# A nanobody against a Lactococcus Myb-like domain

The target, a Myb-like domain-containing protein from Lactococcus, poses a problem of mixed chemistry. Across its helices and loops, leucine, methionine and phenylalanine lie among acidic and basic side chains. A binder must cover the greasy groups without leaving nearby charges buried and unpaired.

Target sequence: MASRTRRKTEAGMTYRNWDESEEKKLYELSTKGFSDSEISLMIDRSVSAIANRRYFLRERGDWDKIAEGGDEI

Starting nanobody: QVQLAESGGGLVQAGGSLRLSCAASGRTSSIVLMGWFRQAPGKERDFVAGIRVDSGRTYYADSVKGRFTITRDNYKNTLYLQMDSLKPEDTAVYYCKGITYDIRTGDYDAVWGQGTLVTVSS

Computed backbone of the complex, before any changes:
């Protein structure tokens, strides 16, 4: 099963790692033109977390690869 | 498909209240999120409030937090926006929006209502 690592940060805040299904939702909703506020509600992550994750994936060159990770044979 | 129809807009004095309604019809079981947007003259359409259908979790723009309340009647498939303590800057056309998900294709889509005008006079 997919393993999630959760790290405590300063002041007791909880950090939650992104899993593959969340990243697929982020990609699909972004490419369909939904606002970050709507995506925040759909994924249950802050607007800043969404913007930061999108930026990170683009900088690694992984953003467009998310669409290719589906049920291709 | 899904159709959305807003109602309840009108003219109100500052400090007053209005309740907007948005009736959803058609394949309403495909709706996963509903929300309100508004567009003032010469401005872009801005997010106001949203609600997740499955959990009832809500989110509000800072400019309306504490004054507006979004609710949904699951039996009637009707979305509401209770707008209290209205200000002239709340004047806009208010749009209902639904986000649909097709479990067969994995696709998300958007549907919009035609809008209802709210005018807040000083």

Residues are numbered sequentially along each chain, not by an antibody scheme, and every swap is in the binder. All structures and changes in binding here come from computation, not measurement.

## Arg52Lys and Ala110His

Arg52, in CDR2, grazes target Leu41 and Met42, while Ala110, in CDR3, rests on target Phe34. Introduced into the starting design, Arg52Lys and Ala110His produce no net change in predicted binding. The mutant has no reliable pose to interpret, and neither swap is kept.

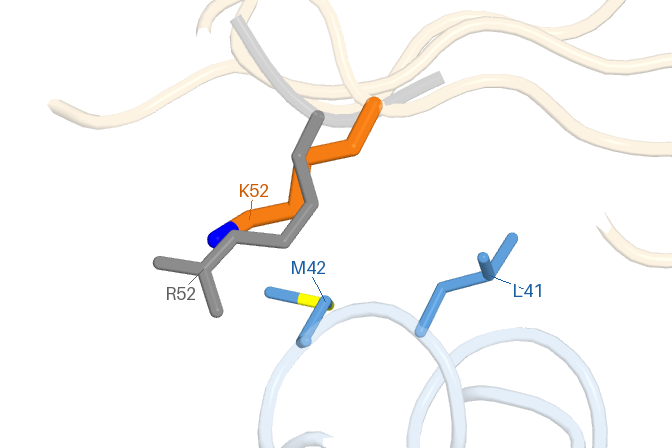
Arg52Lys beside target Leu41 and Met42, with the old side chain gray, the new one orange and target residues blue. Each close-up shows one of several predicted models, with close polar atoms joined by dashes; the text counts only contacts that most of the models share.

## Arg57Tyr and Ile99Phe

Arg57 (CDR2) lies against target Leu41 and forms a salt bridge with Asp44; Ile99 (CDR3) contacts target Phe34 and Glu38. With Arg57Tyr and Ile99Phe, predicted binding weakens. The pose is uncertain, but tyrosine cannot supply the charge pair, and phenylalanine may be too bulky.

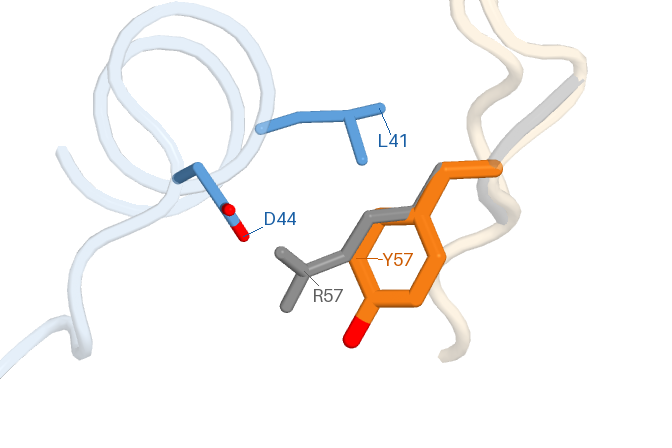
Arg57Tyr near target Leu41 and Asp44, overlaid on the earlier pose.

## Leu33Val, Ile99Glu, Gly106Leu and Asp107Trp

Leu33 (CDR1) covers target Leu41 and Met42, and Ile99 meets target Phe34 and Glu38. In CDR3, Gly106 brushes target Glu28, and Asp107 sits near that like charge. Introducing the four swaps decreases computed affinity, with no dependable pose. Glu99 may be repelled by target Glu38.

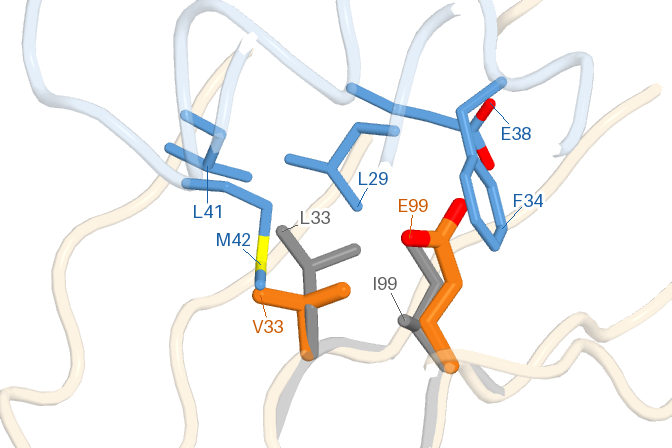
Leu33Val and Ile99Glu with target Phe34, Glu38, Leu41 and Met42, overlaid on the earlier pose.

## Ile99Met and Tyr108Arg

Tyr108 (CDR3) spans target Leu29, Phe34 and Met42 and makes a backbone hydrogen bond to target Lys32. Ile99 shares Phe34. In silico, Ile99Met with Tyr108Arg should lower affinity. No pose is secure, though a charged arginine plausibly suits this nonpolar patch poorly.

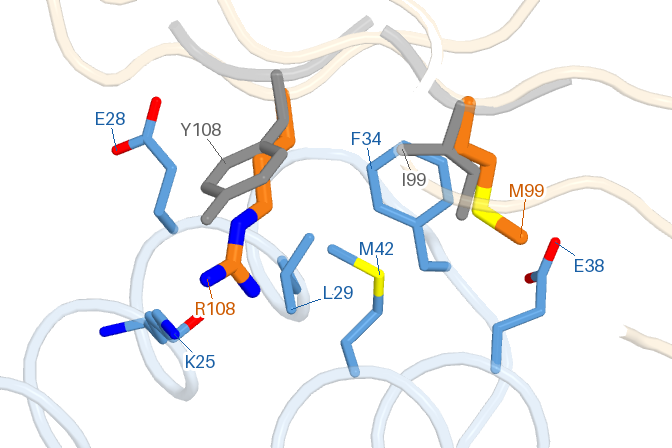
Tyr108Arg and Ile99Met with target Leu29, Phe34 and Met42, overlaid on the earlier pose.

## Tyr108Ile and Ala110Met

Both old residues lean on target Phe34. As a result of Tyr108Ile and Ala110Met, predicted affinity decreases, and the binder's placement is doubtful. Both replacements are nonpolar, suggesting that shape matters as well as greasiness.

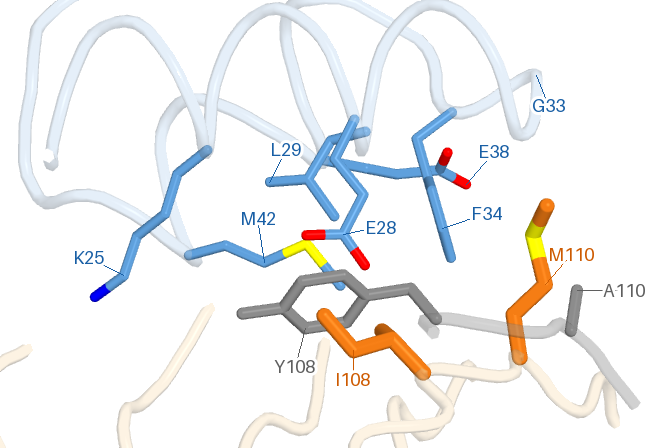
Tyr108Ile and Ala110Met with target Leu29, Phe34 and Met42.

## Leu33Pro and Arg52Met

Leu33 presses on target Leu41 and Met42, which Arg52 only skims. Leu33Pro and Arg52Met produce a predicted loss in binding, with no trustworthy pose. Proline may distort the CDR1 backbone, or the positive charge at 52 may be missed.

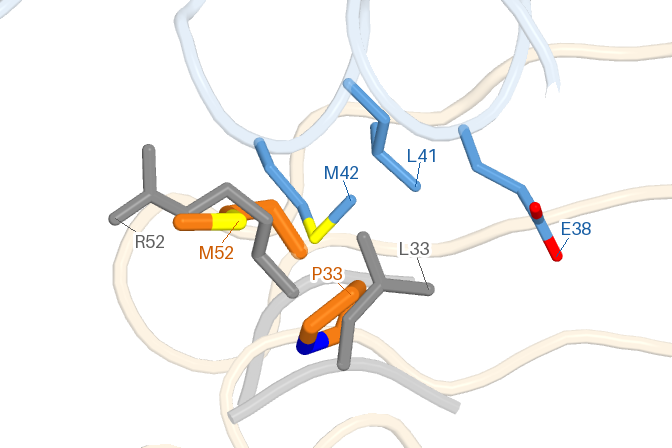
Leu33Pro and Arg52Met with target Glu38, Leu41 and Met42.

## Thr58Gln and Ile99Val

Thr58 (CDR2) just reaches target Leu41, and Ile99 contacts target Phe34 and Glu38. With Thr58Gln and Ile99Val, predicted binding holds steady. Gln58 remains peripheral, Val99 keeps Phe34 but loses Glu38, and binder Val32 slips off target Met42. These losses appear tolerable, but the starting design remains the best so far.

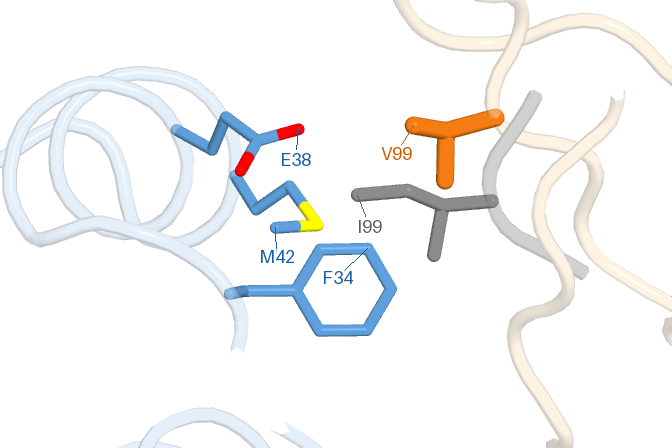
Ile99Val with target Phe34, Glu38 and Met42.

## Asp107Gln and Tyr108Gln

Asp107 lies near acidic target Glu28, and Tyr108 covers the patch around target Phe34. Introducing Asp107Gln and Tyr108Gln decreases computed affinity and leaves the pose unsettled. Losing the ring probably outweighs any relief of repulsion.

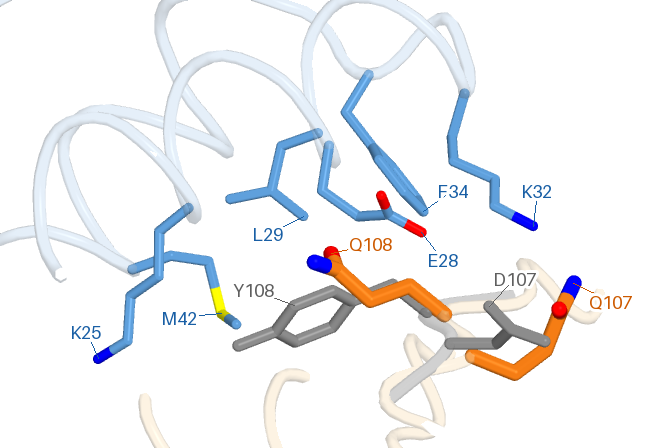
Tyr108Gln and Asp107Gln with target Glu28, Leu29, Phe34 and Met42, overlaid on the earlier pose.

## Arg57Ser, Tyr59Leu, Asp102Asn and Ala110His

Arg57 pairs with target Asp44, Tyr59 (CDR2) lies on target Ser37 and Leu41, and Ala110 touches target Phe34. Asp102 (CDR3) has no steady contact. In silico, the four swaps should raise affinity greatly, and this mutant becomes the best design so far.

Ser57 gives up the salt bridge, Leu59 keeps both of tyrosine's partners, and Asn102 still makes no steady contact. His110 stays on Phe34 and adds a hydrogen bond to the backbone of target Lys32. Binder Ile99 now reaches target Met42, and binder Asp107 forms a salt bridge with Lys32. A better-seated CDR3 may contribute, though no single swap can be credited.

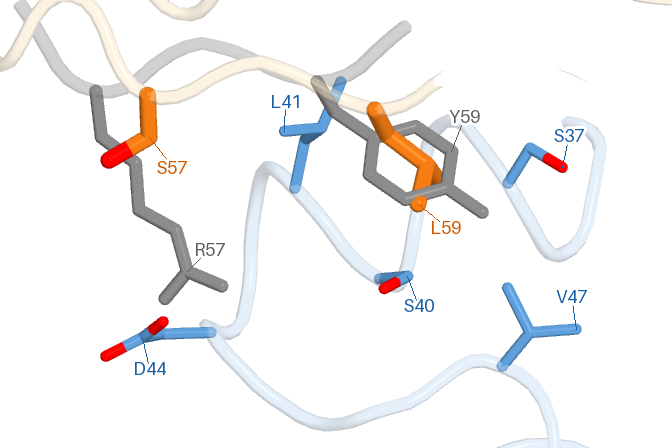
Tyr59Leu and Arg57Ser with target Ser37, Leu41 and Asp44.

## Ser57Arg and Leu59Tyr

Ser57 grazes target Leu41, while Leu59 rests on target Ser37 and Leu41. As a result of Ser57Arg and Leu59Tyr, both reversions, predicted affinity decreases sharply. Yet Arg57 regains target Asp44, Tyr59 adds target Val47, and binder Arg52 settles against Leu41. The contacts do not explain the loss, but Asn102 and His110 appear insufficient to sustain the earlier gain.

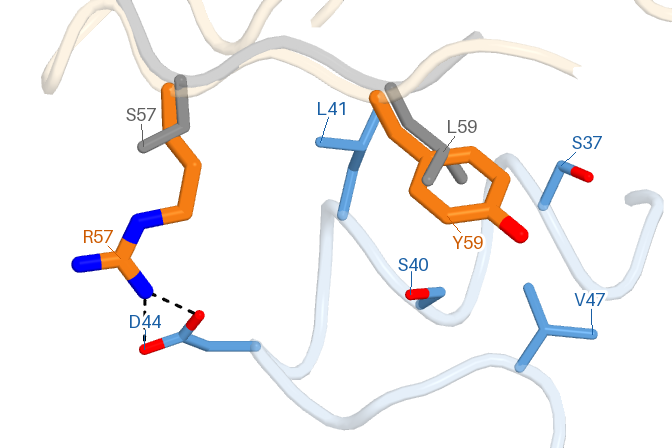
Leu59Tyr and Ser57Arg with target Ser37, Leu41, Asp44 and Val47.

## Leu33Arg and Tyr108Arg

In the best design so far, Leu33 contacts target Leu41, and Tyr108 covers target Leu29, Phe34 and Met42. Leu33Arg and Tyr108Arg produce a large predicted loss in binding. No credible pose emerges; burying two charges against nonpolar surface is a likely cost.

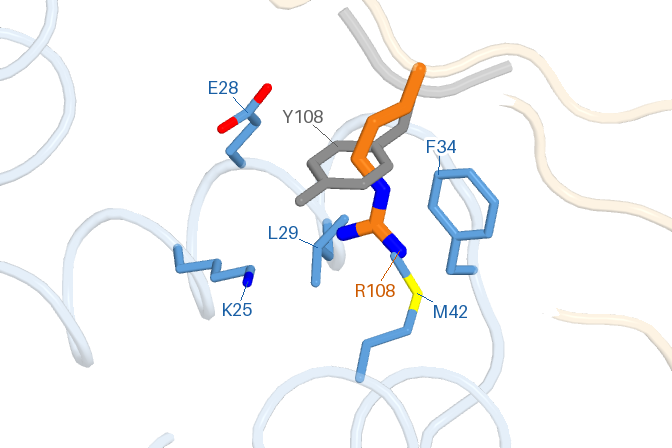
Tyr108Arg with target Leu29, Phe34 and Met42, overlaid on the earlier pose.

## Arg52Tyr, Asp107Pro, Tyr108Leu and His110Asn

Arg52 and His110 hydrogen-bond to the target backbone at Leu41 and Lys32, respectively. Asp107 pairs with target Lys32, and Tyr108 covers the nonpolar patch. With these four swaps, predicted binding weakens greatly. The pose is unreliable, and too many contacts are at stake to blame one.

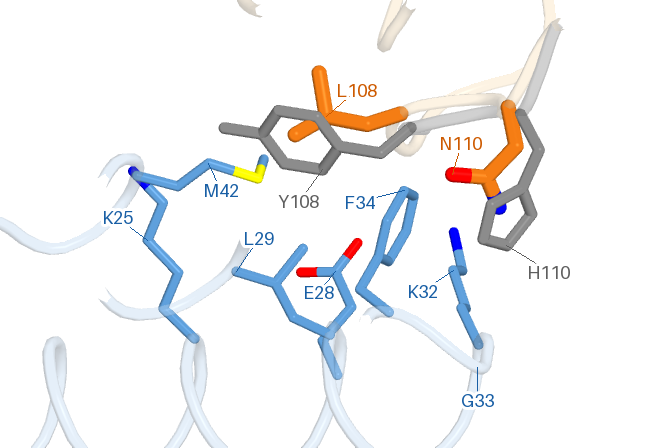
Tyr108Leu and His110Asn with target Leu29, Lys32 and Phe34, overlaid on the earlier pose.

## Arg52Met, Lys97Leu, Asp109Trp and His110Leu

Lys97 (CDR3) forms a salt bridge with target Glu38, Arg52 and His110 bond to the target backbone, and Asp109 brushes target Phe34. Introducing the four swaps decreases computed affinity steeply, without a firm pose. The greasier replacements probably leave Glu38 and those backbone groups unpartnered.

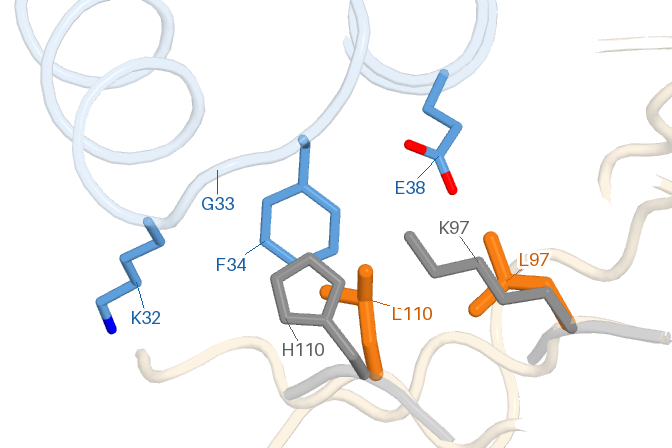
His110Leu and Lys97Leu with target Lys32, Phe34 and Glu38, overlaid on the earlier pose.

## Leu59Tyr, Gly106Asn, Tyr108Arg and Asp109Gly

Leu59 contacts target Ser37 and Leu41, and Tyr108 covers the nonpolar patch. Gly106 and Asp109 skim target Glu28 and Phe34, respectively. In silico, these swaps should lower affinity greatly. The pose is unresolved, but Tyr59 and Arg108 have each featured in earlier losses.

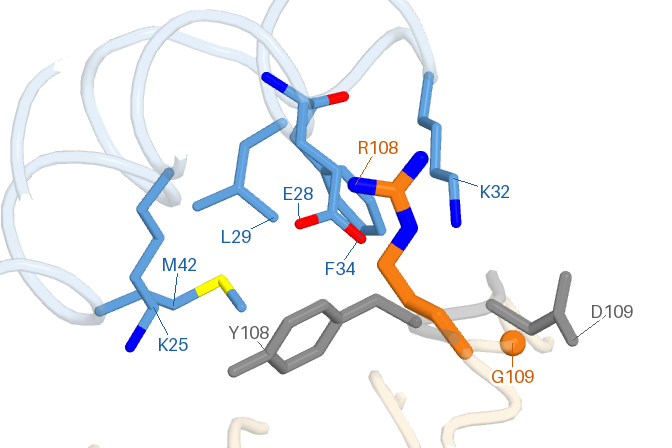
Tyr108Arg and Asp109Gly with target Leu29, Phe34 and Met42, overlaid on the earlier pose.

## Leu33Ala and Ser57Arg

Leu33 lies against target Leu41, which Ser57 scarcely reaches. As a result of Leu33Ala and Ser57Arg, predicted affinity increases, and both are carried forward.

Ala33 only grazes target Met42. Arg57 restores the salt bridge with target Asp44 and hydrogen-bonds to the backbone of target Ser40, both natural roles for a guanidinium group. This casts suspicion on Tyr59 in the earlier double reversion, although Ala33 may also help accommodate arginine.

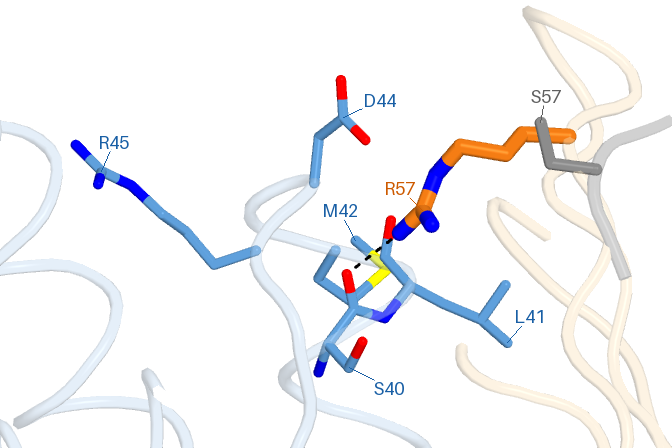
Ser57Arg with target Ser40, Leu41 and Asp44.

## Val32Met and Arg52Lys

Val32 (CDR1) contacts target Met42, and Arg52 hydrogen-bonds to the backbone of target Leu41. Introduced into the best design so far, Val32Met and Arg52Lys produce a predicted gain in binding, and both are kept. Met32 stays on Met42, while Lys52 trades the hydrogen bond for packing against Leu41 and Met42. The flexible chains may fit this nonpolar pair more closely.

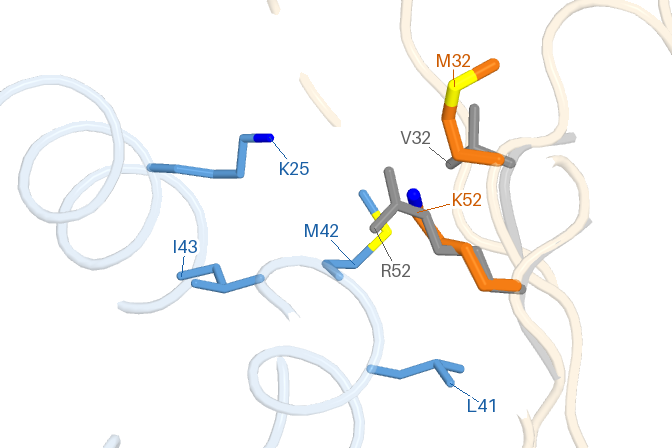
Arg52Lys and Val32Met with target Leu41 and Met42.

## Gly50His, Lys52Asp, Leu59Ala and Ile99Val

Gly50 (CDR2) brushes target Leu41, Lys52 covers target Leu41 and Met42, and Leu59 meets target Ser37. Ile99 spans target Phe34, Glu38 and Met42. With the four swaps, predicted binding weakens greatly.

The binder adopts a different pose. His50 contacts target Phe34, Glu38 and Met42 and hydrogen-bonds to Glu38, Ala59 moves to Phe34, and Val99 to Leu41. Asp52 lands beside Glu38, a like charge. Added bulk at 50 and reversed charge at 52 may disfavor the original fit.

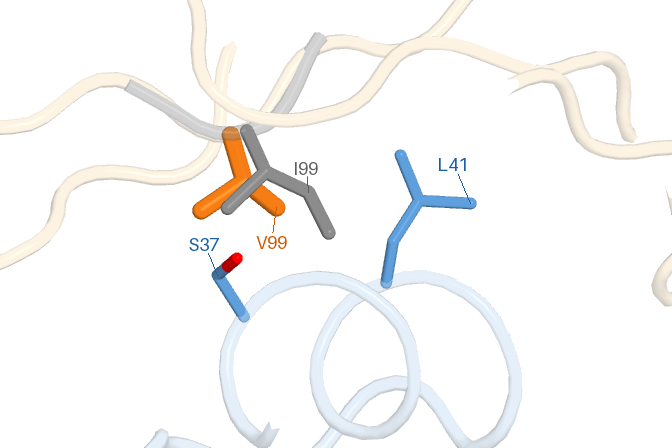
Ile99Val with target Ser37 and Leu41, the old binder overlaid on the new pose.

## What the target wants

The best design overall carries Val32Met, Leu33Ala, Arg52Lys, Tyr59Leu, Asp102Asn and Ala110His. Its interface is modelled with confidence, and it is predicted to bind far better than the start.

Final nanobody: QVQLAESGGGLVQAGGSLRLSCAASGRTSSIMAMGWFRQAPGKERDFVAGIKVDSGRTLYADSVKGRFTITRDNYKNTLYLQMDSLKPEDTAVYYCKGITYNIRTGDYDHVWGQGTLVTVSS

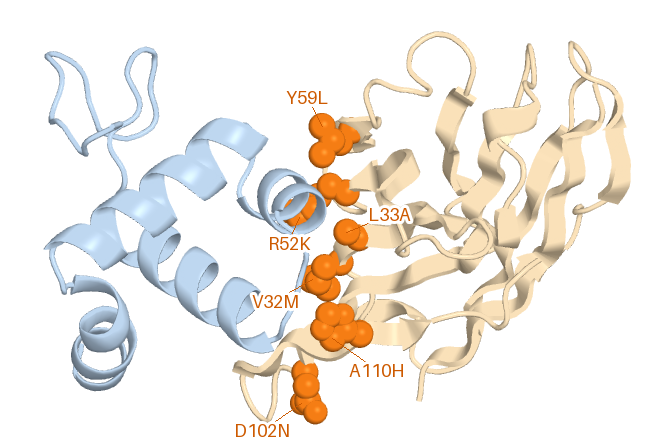
The final complex, target pale blue and binder pale orange, with side chains that differ from the start as orange spheres.

The predictions favor nonpolar cover over target Leu29, Phe34, Leu41 and Met42. The binder supplies it through the ring of Tyr108, the medium-sized Ile99, and the flexible Met32 and Lys52, with room for a small alanine at 33. Leucine appears preferable to tyrosine at 59, against target Ser37, and framework Phe37 and Phe47 rest on target Glu38 and Ser37.

They also favor polar groups with definite partners: binder Lys97 with target Glu38, Arg57 with Asp44 and the backbone of Ser40 and Leu41, and His110 with the backbone of Lys32.

The changes to avoid are replacing Tyr108, giving up the positive charge at 52 or 97, and putting charge at 33 or 99. Each occurs only in mutants predicted to bind worse, but always alongside other swaps, so these preferences remain inferences.